Substitutions in an antibody Fv directed at a Cereibacter chemotaxis protein

Target sequence, possibly one domain of the protein: MTAQDEMALREVLMRLATRLDRLAAVSLAIEDAVGRNIARAGALGRDAETLQKLDDLVQSLAGLGAYAAALADRVDAHQVIDTRDAKKVVQQRSLLGTLTDIEHDDVDSGIADFF

Starting heavy and light variable domains: VH: QVQLQESGPGLVAPSQSLSITCTVSGFSLTDYDVNWVRQPPGKGLEWLGMIEDDGSTSYNSALKSRLSISKDNSKSQVFLKMNSLHTDDTARYYCARDNGRGFDYWGQGTTVTVSS VL: DIVLTQSPASLSASVGETVTITCRASGNAINFIAWYQQKQGKSPQLLVYYADTLKDGVPSRFSGSGSGTQYSLKINSLQPDDFGSYYCQHTSLYSTFGGGTKLEIK

Folding the sequences together gives this model.
Amino acid sequence: MTAQDEMALREVLMRLATRLDRLAAVSLAIEDAVGRNIARAGALGRDAETLQKLDDLVQSLAGLGAYAAALADRVDAHQVIDTRDAKKVVQQRSLLGTLTDIEHDDVDSGIADFF
Amino acid sequence: QVQLQESGPGLVAPSQSLSITCTVSGFSLTDYDVNWVRQPPGKGLEWLGMIEDDGSTSYNSALKSRLSISKDNSKSQVFLKMNSLHTDDTARYYCARDNGRGFDYWGQGTTVTVSS
Amino acid sequence: DIVLTQSPASLSASVGETVTITCRASGNAINFIAWYQQKQGKSPQLLVYYADTLKDGVPSRFSGSGSGTQYSLKINSLQPDDFGSYYCQHTSLYSTFGGGTKLEIK
Repeated sequence: MTAQDEMALREVLMRLATRLDRLAAVSLAIEDAVGRNIARAGALGRDAETLQKLDDLVQSLAGLGAYAAALADRVDAHQVIDTRDAKKVVQQRSLLGTLTDIEHDDVDSGIADFF
Repeated sequence: QVQLQESGPGLVAPSQSLSITCTVSGFSLTDYDVNWVRQPPGKGLEWLGMIEDDGSTSYNSALKSRLSISKDNSKSQVFLKMNSLHTDDTARYYCARDNGRGFDYWGQGTTVTVSS
Repeated sequence: DIVLTQSPASLSASVGETVTITCRASGNAINFIAWYQQKQGKSPQLLVYYADTLKDGVPSRFSGSGSGTQYSLKINSLQPDDFGSYYCQHTSLYSTFGGGTKLEIK
């Protein structure tokens, strides 16, 4: 295990919390846009069910983010975790970067990581 | 080496539009979000908006009707446009890289004066 | 919409002293708080993120703490180079900044 694969567990949890909170905010914006379109076209029973599912999604994402942040407060500041296996399960490359990239400036530029 | 540099018009008349270009180097706009922040003379920081790595935008709700943020990934440039300028829009304008945790690199800022 | 109230607005202290700047959020910020230092005529620089995590390269005499609606930045053993303004930020999708604290060193 190298320093590249090791992250503070508190950092891992807070990055997860951040992504979940951002997803909740995006989902709320979608719910608002859908709600305006349904109001313009006249609401029906199935449209009301869809709005309820979107509301449930917003609440769930916000709750998961808050939960992850609360767990981060309970983690020992010295605790680290090996992220090698966790990195492999994330298929979306931009998400993987936000979750696992270690901040290094010019020193890491041009380094080709071997996977 | 991560760098951001703002380039703007300096002096602009009221009711006109402001256009500022943020040119970045040392990182890809497809990997990081960029935020815009302004600071009126002698005052605090005010967040204006952001553009995400995927091109999604979010804006300060008080200014949203006057703001537009866009980018050109291939030119490593982010653009801020603000319409219907007032003298209260006089400020130093910054672009900053967002690493998901905070704004870790800032440009030097460019001063825009709105004066008749 | 989270509103951040920083206090004090200005603060004077001597080299070697310890100071604390507070940031109160109008609702639970769930530790999405960052702290910045801005020296006169310069751009802000990130010091702390996630309320208590020190950015690499920032001296260990800086520390962040807090949870819920109450957050603080503490500076131990003030140095002359610590003069400037300090801002807290709520780092949600829609960011907001506190009003700032001007730190003057005697």

The site is a mostly helical target surface, running from Arg10 to Ala29 and from Gly65 to Asp73, with loop residues Asp101 and Glu103 alongside. Numbering is sequential along each chain rather than by an antibody convention. All structures and binding effects here are computed, not measured. Each variant is built on and compared with the incumbent, the best design so far. The first incumbent is the starting Fv, which has no reliably modelled pose.

1. Against the target, the heavy R101K + light Y50W + D52Q variant is predicted to outperform the starting Fv, and it becomes the incumbent. A defined pose appears. Light Trp50 in CDR-L2 lies against target Glu11, Met14 and Arg15 and makes a backbone hydrogen bond with Arg10, which light Gln52 also contacts. Heavy Lys101 in CDR-H3 forms a salt bridge with target Glu11, despite the like charge of nearby Arg15. The broad indole plausibly suits these long side chains, but no substitution is isolated.

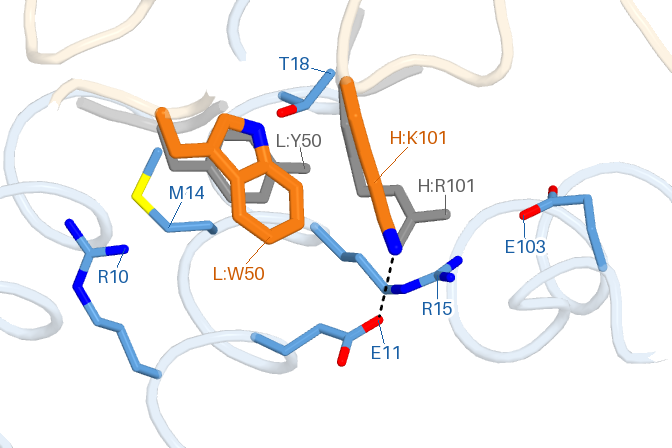
Light Y50W and heavy R101K near target Arg10, Glu11, Met14 and Arg15, with old side chains gray, new ones orange and target residues blue. The close-ups each come from a single predicted structure, whose polar contacts are dashed; the text goes by what most predictions agree on, which may be fewer bonds.

2. With heavy E52N + light T53V, predicted binding goes down. In the incumbent, heavy Glu52 in CDR-H2 pairs with target Arg22, and light Thr53 hydrogen-bonds to target Arg10. The variant gives up both the charge and the hydroxyl and has no reliable pose; the two effects cannot be separated here.

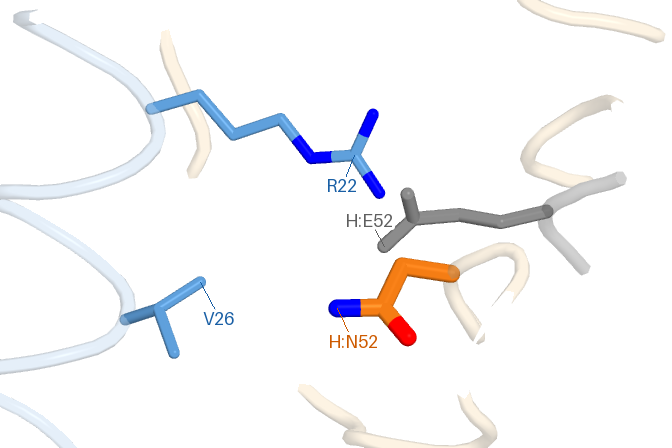
Heavy E52N beside target Arg22 and Val26.

3. Light K55A + D56S: essentially no change in predicted binding, so the incumbent stays. Neither CDR-L2 position holds a steady target contact before or after, which probably explains why their charges are dispensable.

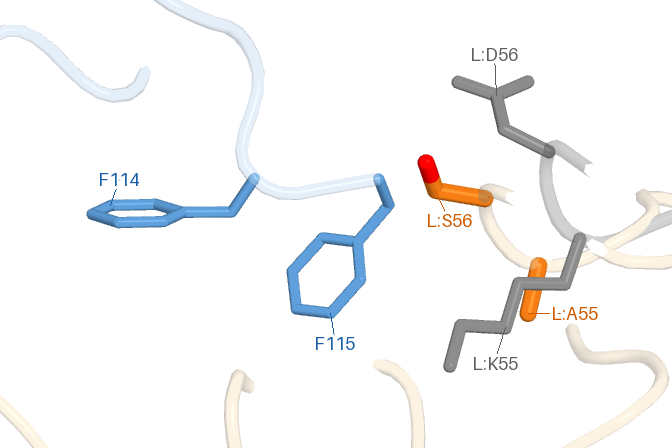
Light K55A and D56S with target Phe114 and Phe115.

4. Computed affinity following heavy F27L + D33Y turns out lower. In CDR-H1, Phe27 has no lasting contact, whereas Asp33 forms a salt bridge with target Arg22. No dependable pose remains, and replacing that carboxylate with a bulky neutral ring is the likelier cause.

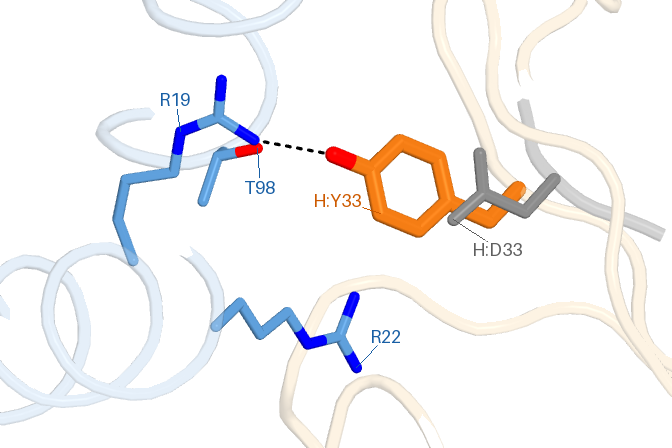
Heavy D33Y with target Arg19, Arg22 and Thr98.

5. The heavy G100R + light F32Y + L93Y variant is predicted to perform far worse than the incumbent. Heavy Gly100 grazes target Thr18, light Phe32 in CDR-L1 covers target Met14, Ala17, Thr18 and Asp21, and light Leu93 in CDR-L3 rests on target Ala25. All three substitutions add bulk, so crowding may explain why the pose is no longer defined.

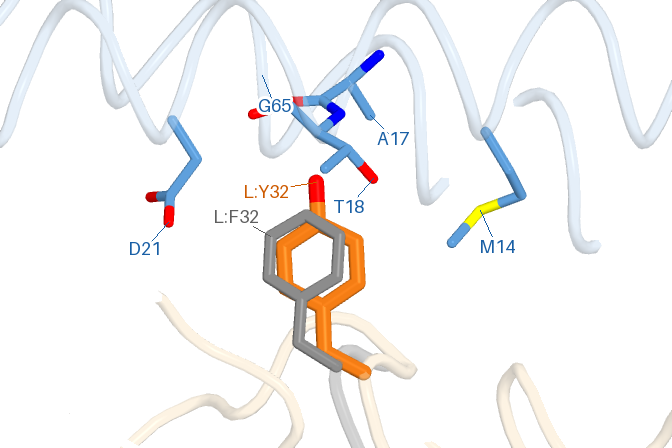
Light F32Y with target Met14, Ala17, Thr18 and Asp21.

6. With light I30A + F32G, modelled binding falls. Light Ile30 lies against target Ala66, while light Phe32 spans the helix from target Met14 to Asp21. Truncating both removes much of the nonpolar surface of CDR-L1, a plausible reason that no reliable pose is found.

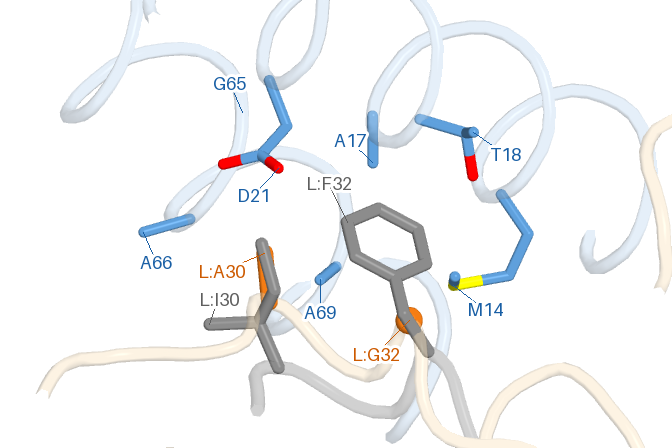
Light I30A and F32G with target Met14, Thr18, Asp21 and Ala66.

7. Heavy Y32A + light I30D: a far worse predicted binder. Heavy Tyr32 loses the ring that meets target Glu103, and the light-chain side chain against target Ala66 becomes a carboxylate. The pose is unresolved. An acid probably suits neither that nonpolar contact nor nearby target Asp21, though the heavy substitution may contribute.

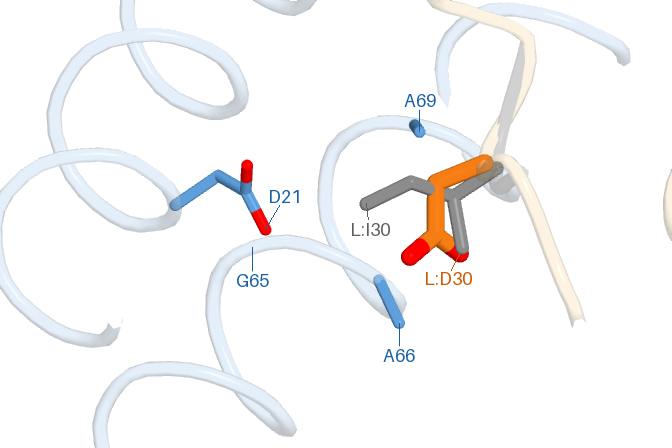
Light I30D near target Asp21 and Ala66, with the variant laid onto the earlier pose.

8. Predicted affinity following heavy R97M + light N31K + L93F turns out far lower, with no settled pose. Heavy Arg97 has no steady contact, but light Asn31 touches target Met14 and hydrogen-bonds to Asp73. Lysine may be too long there despite its complementary charge. Light Leu93, against target Ala25, again becomes aromatic in a losing combination, hinting at limited room.

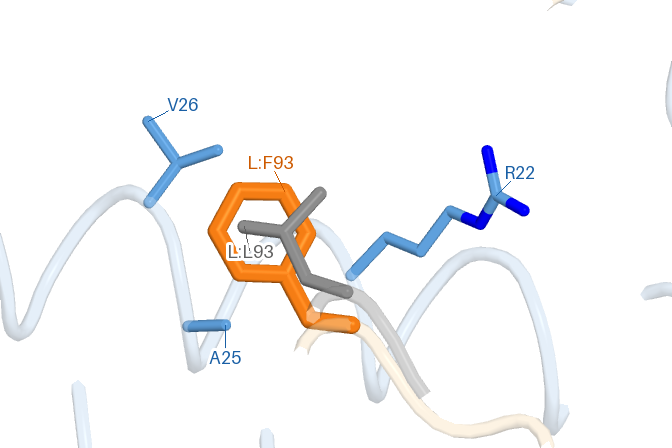
Light L93F with target Arg22, Ala25 and Val26.

9. The heavy F27V + light N31L variant is predicted to perform on par with the incumbent, which is retained. Heavy position 27 stays out of contact. Light Leu31 keeps the packing on target Met14 and meets Asp73 without a hydrogen bond, so that bond appears dispensable. The pose shifts, light Trp50 loses its backbone bond with target Arg10, and heavy Asp104 approaches the like-charged target Glu103.

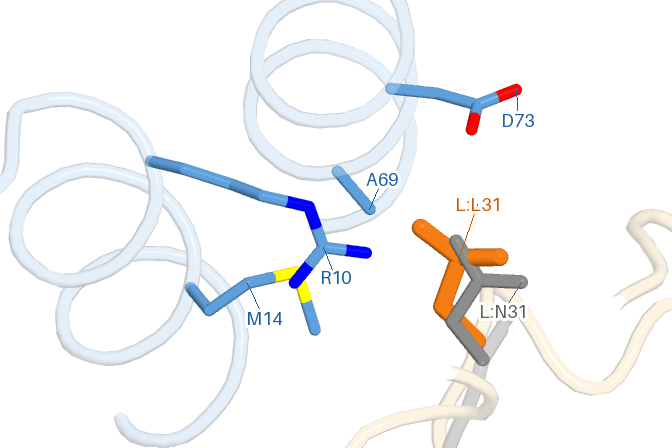
Light N31L with target Met14 and Asp73.

10. With heavy D104Q + light D56L, computed binding stays put, as does the incumbent. Neither original residue has a steady contact. In a shifted pose, heavy Gln104 brushes target Asp106 and light Leu56 lies against target Asp106 and Val107. Heavy Arg97 gains a salt bridge with target Asp105, which heavy Tyr105 also contacts. These peripheral additions bring no evident benefit.

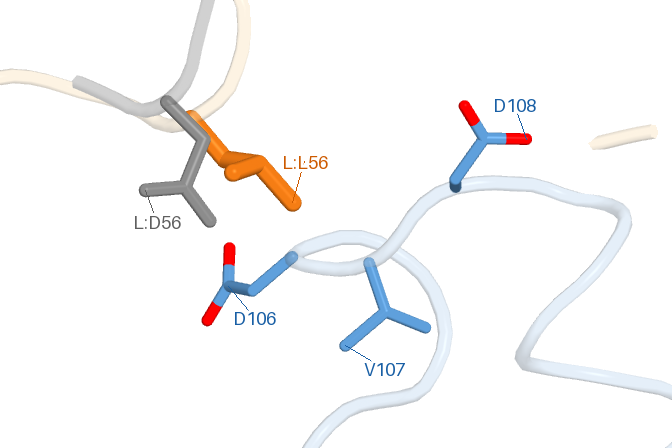
Light D56L with target Asp106, Val107 and Asp108.

11. Heavy Y105G + light S92V: a much poorer predicted binder, without a dependable pose. Heavy Tyr105 has no stable contact and light Ser92 only skims target Asp21, so lost contacts explain little. Valine may fit badly beside the carboxylate, or glycine may loosen CDR-H3.

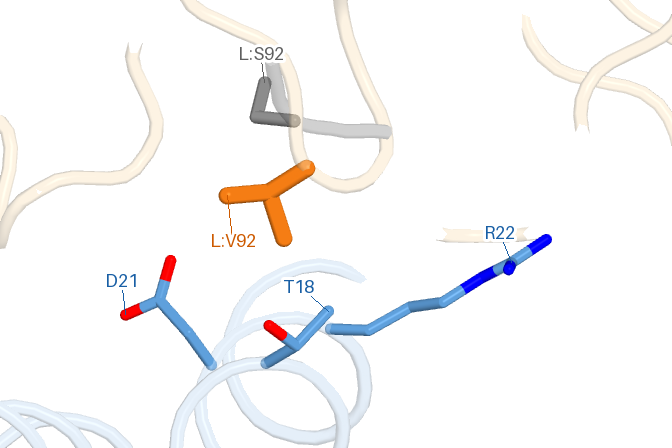
Light S92V with target Thr18, Asp21 and Arg22.

12. Modelled affinity following heavy Y32H + Y105T + light D56N turns out about the same, and the incumbent stands. The pose shifts, heavy His32 lacks the tyrosine's contact with target Glu103, heavy Thr105 stays uninvolved, and light Asn56 just reaches target Asp106. Neither tyrosine seems essential, which points toward the light substitutions in variants 7 and 11, although alanine and glycine are harsher replacements.

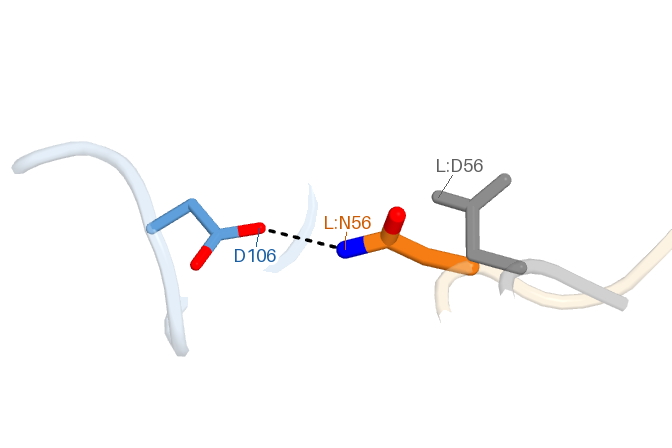
Light D56N with target Asp106.

13. The heavy E52N + D53P variant is predicted to perform better and becomes the incumbent. Heavy Asn52 gives up the salt bridge with target Arg22 and only grazes Val26; heavy Pro53, like the aspartate before it, has no steady contact. In the shifted pose, light Ser92 and light Leu93 (through a backbone bond) gain hydrogen bonds with target Asp21. Heavy Lys101 loses its bridge to target Glu11, and light Thr53 its bond to target Arg10. Proline may reshape CDR-H2 favorably. Since E52N also occurs in variant 2, its effect apparently depends on context, or light T53V causes that earlier decline.

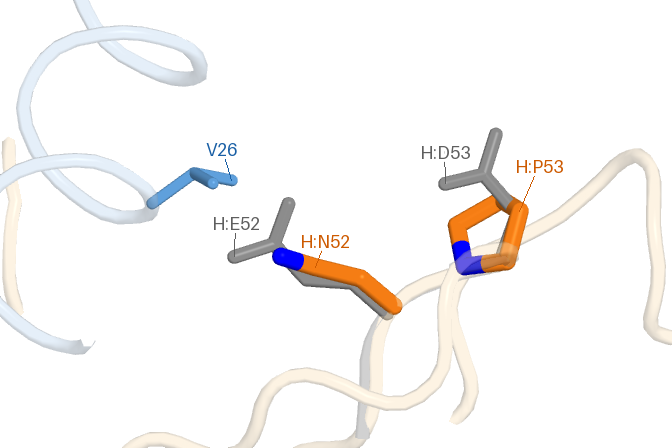
Heavy E52N and D53P near target Val26, with the old binder laid onto the new pose.

14. With heavy N52I + light A51W, predicted binding drops. Heavy Ile52 rests more fully on target Val26, and light Trp51 lies on target Met14 and Asp73, where alanine only brushed Arg10. However, heavy Asp98 loses a salt bridge with target Arg22, light Asn31 its hydrogen bond to target Asp73, and light Trp50 its backbone bond with target Arg10. The added bulk seems to displace more than it supplies.

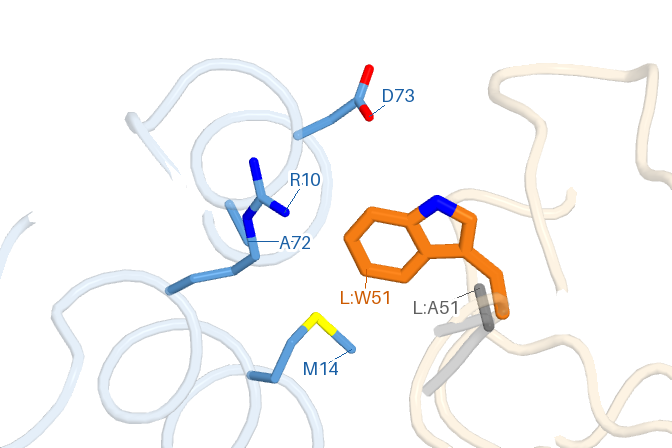
Light A51W with target Arg10, Met14 and Asp73.

15. Heavy S58A + light F32L: a far better predicted binder, and the new incumbent. Heavy position 58 has no steady contact in either form. Light Leu32 keeps target Thr18 and Asp21 but releases Met14 and Ala17. As the pose shifts, light Ile30 reaches target Asp21 and light Leu93 reaches target Arg22, while Leu93's backbone bond with Asp21 and heavy Asp98's bridge to Arg22 disappear. A smaller hydrophobic residue may let the light loops seat better, although F32L is not tested alone.

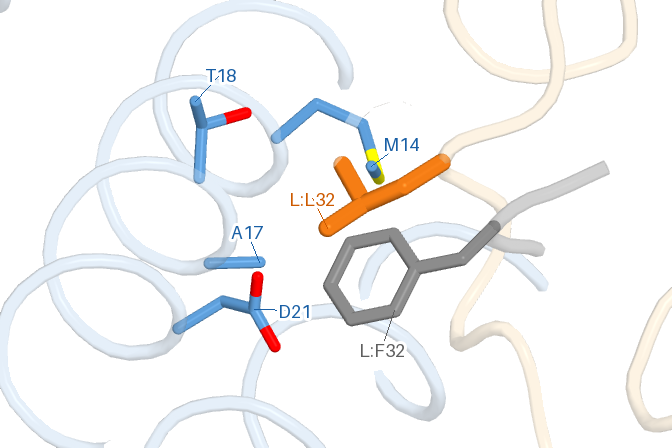
Light F32L with target Met14, Ala17, Thr18 and Asp21.

16. Computed affinity following heavy G100Q + light W50K turns out far lower, and no reliable pose remains. In the incumbent, light Trp50 covers target Glu11, Met14 and Arg15 and hydrogen-bonds with Arg10 and Thr18. Lysine removes that broad surface and puts positive charge near the arginines. Enlarging heavy Gly100, beside target Thr18, may also cause crowding, as suspected in variant 5.

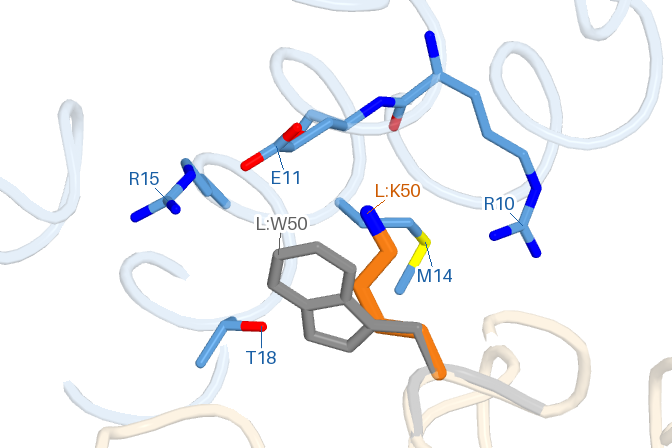
Light W50K near target Arg10, Met14, Arg15 and Thr18, with the variant laid onto the earlier pose.

The best design overall is variant 15, carrying heavy E52N + D53P + S58A + R101K and light F32L + Y50W + D52Q. It has a well-defined modelled interface and is predicted to bind far better than the starting Fv.

Final sequences: VH: QVQLQESGPGLVAPSQSLSITCTVSGFSLTDYDVNWVRQPPGKGLEWLGMINPDGSTAYNSALKSRLSISKDNSKSQVFLKMNSLHTDDTARYYCARDNGKGFDYWGQGTTVTVSS VL: DIVLTQSPASLSASVGETVTITCRASGNAINLIAWYQQKQGKSPQLLVYWAQTLKDGVPSRFSGSGSGTQYSLKINSLQPDDFGSYYCQHTSLYSTFGGGTKLEIK

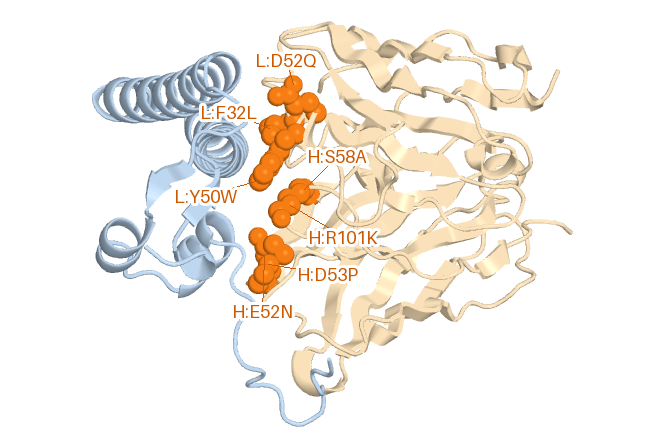
The final complex, with the target pale blue, the binder pale orange and side chains that differ from the start as orange spheres.

The predictions favor an interface carried mainly by the light chain along the target helix from Arg10 to Ala25. Light position 50 suits a broad aromatic over target Met14, with polar light Gln52 and Thr53 at target Arg10, where the threonine's hydrogen bond is present again in the final model. Light positions 30, 32 and 93 suit medium aliphatic side chains against target Ala66, Thr18, Asp21, Arg22 and Ala25. Light position 31 accepts asparagine or leucine, and light Ser92 offers target Asp21 a hydroxyl. On the heavy chain, the models favor an acid at position 33 facing target Arg22, and glycine at 100.

Because every substitution is tested in combination, the cautions are inferences. The predictions disfavor aromatics at light 51 and 93, charge at light 30, 31 and 50, truncation of the CDR-L1 hydrophobic residues, and added bulk at heavy 100. Extra contacts around target Asp105 to Val107 are expected to add little.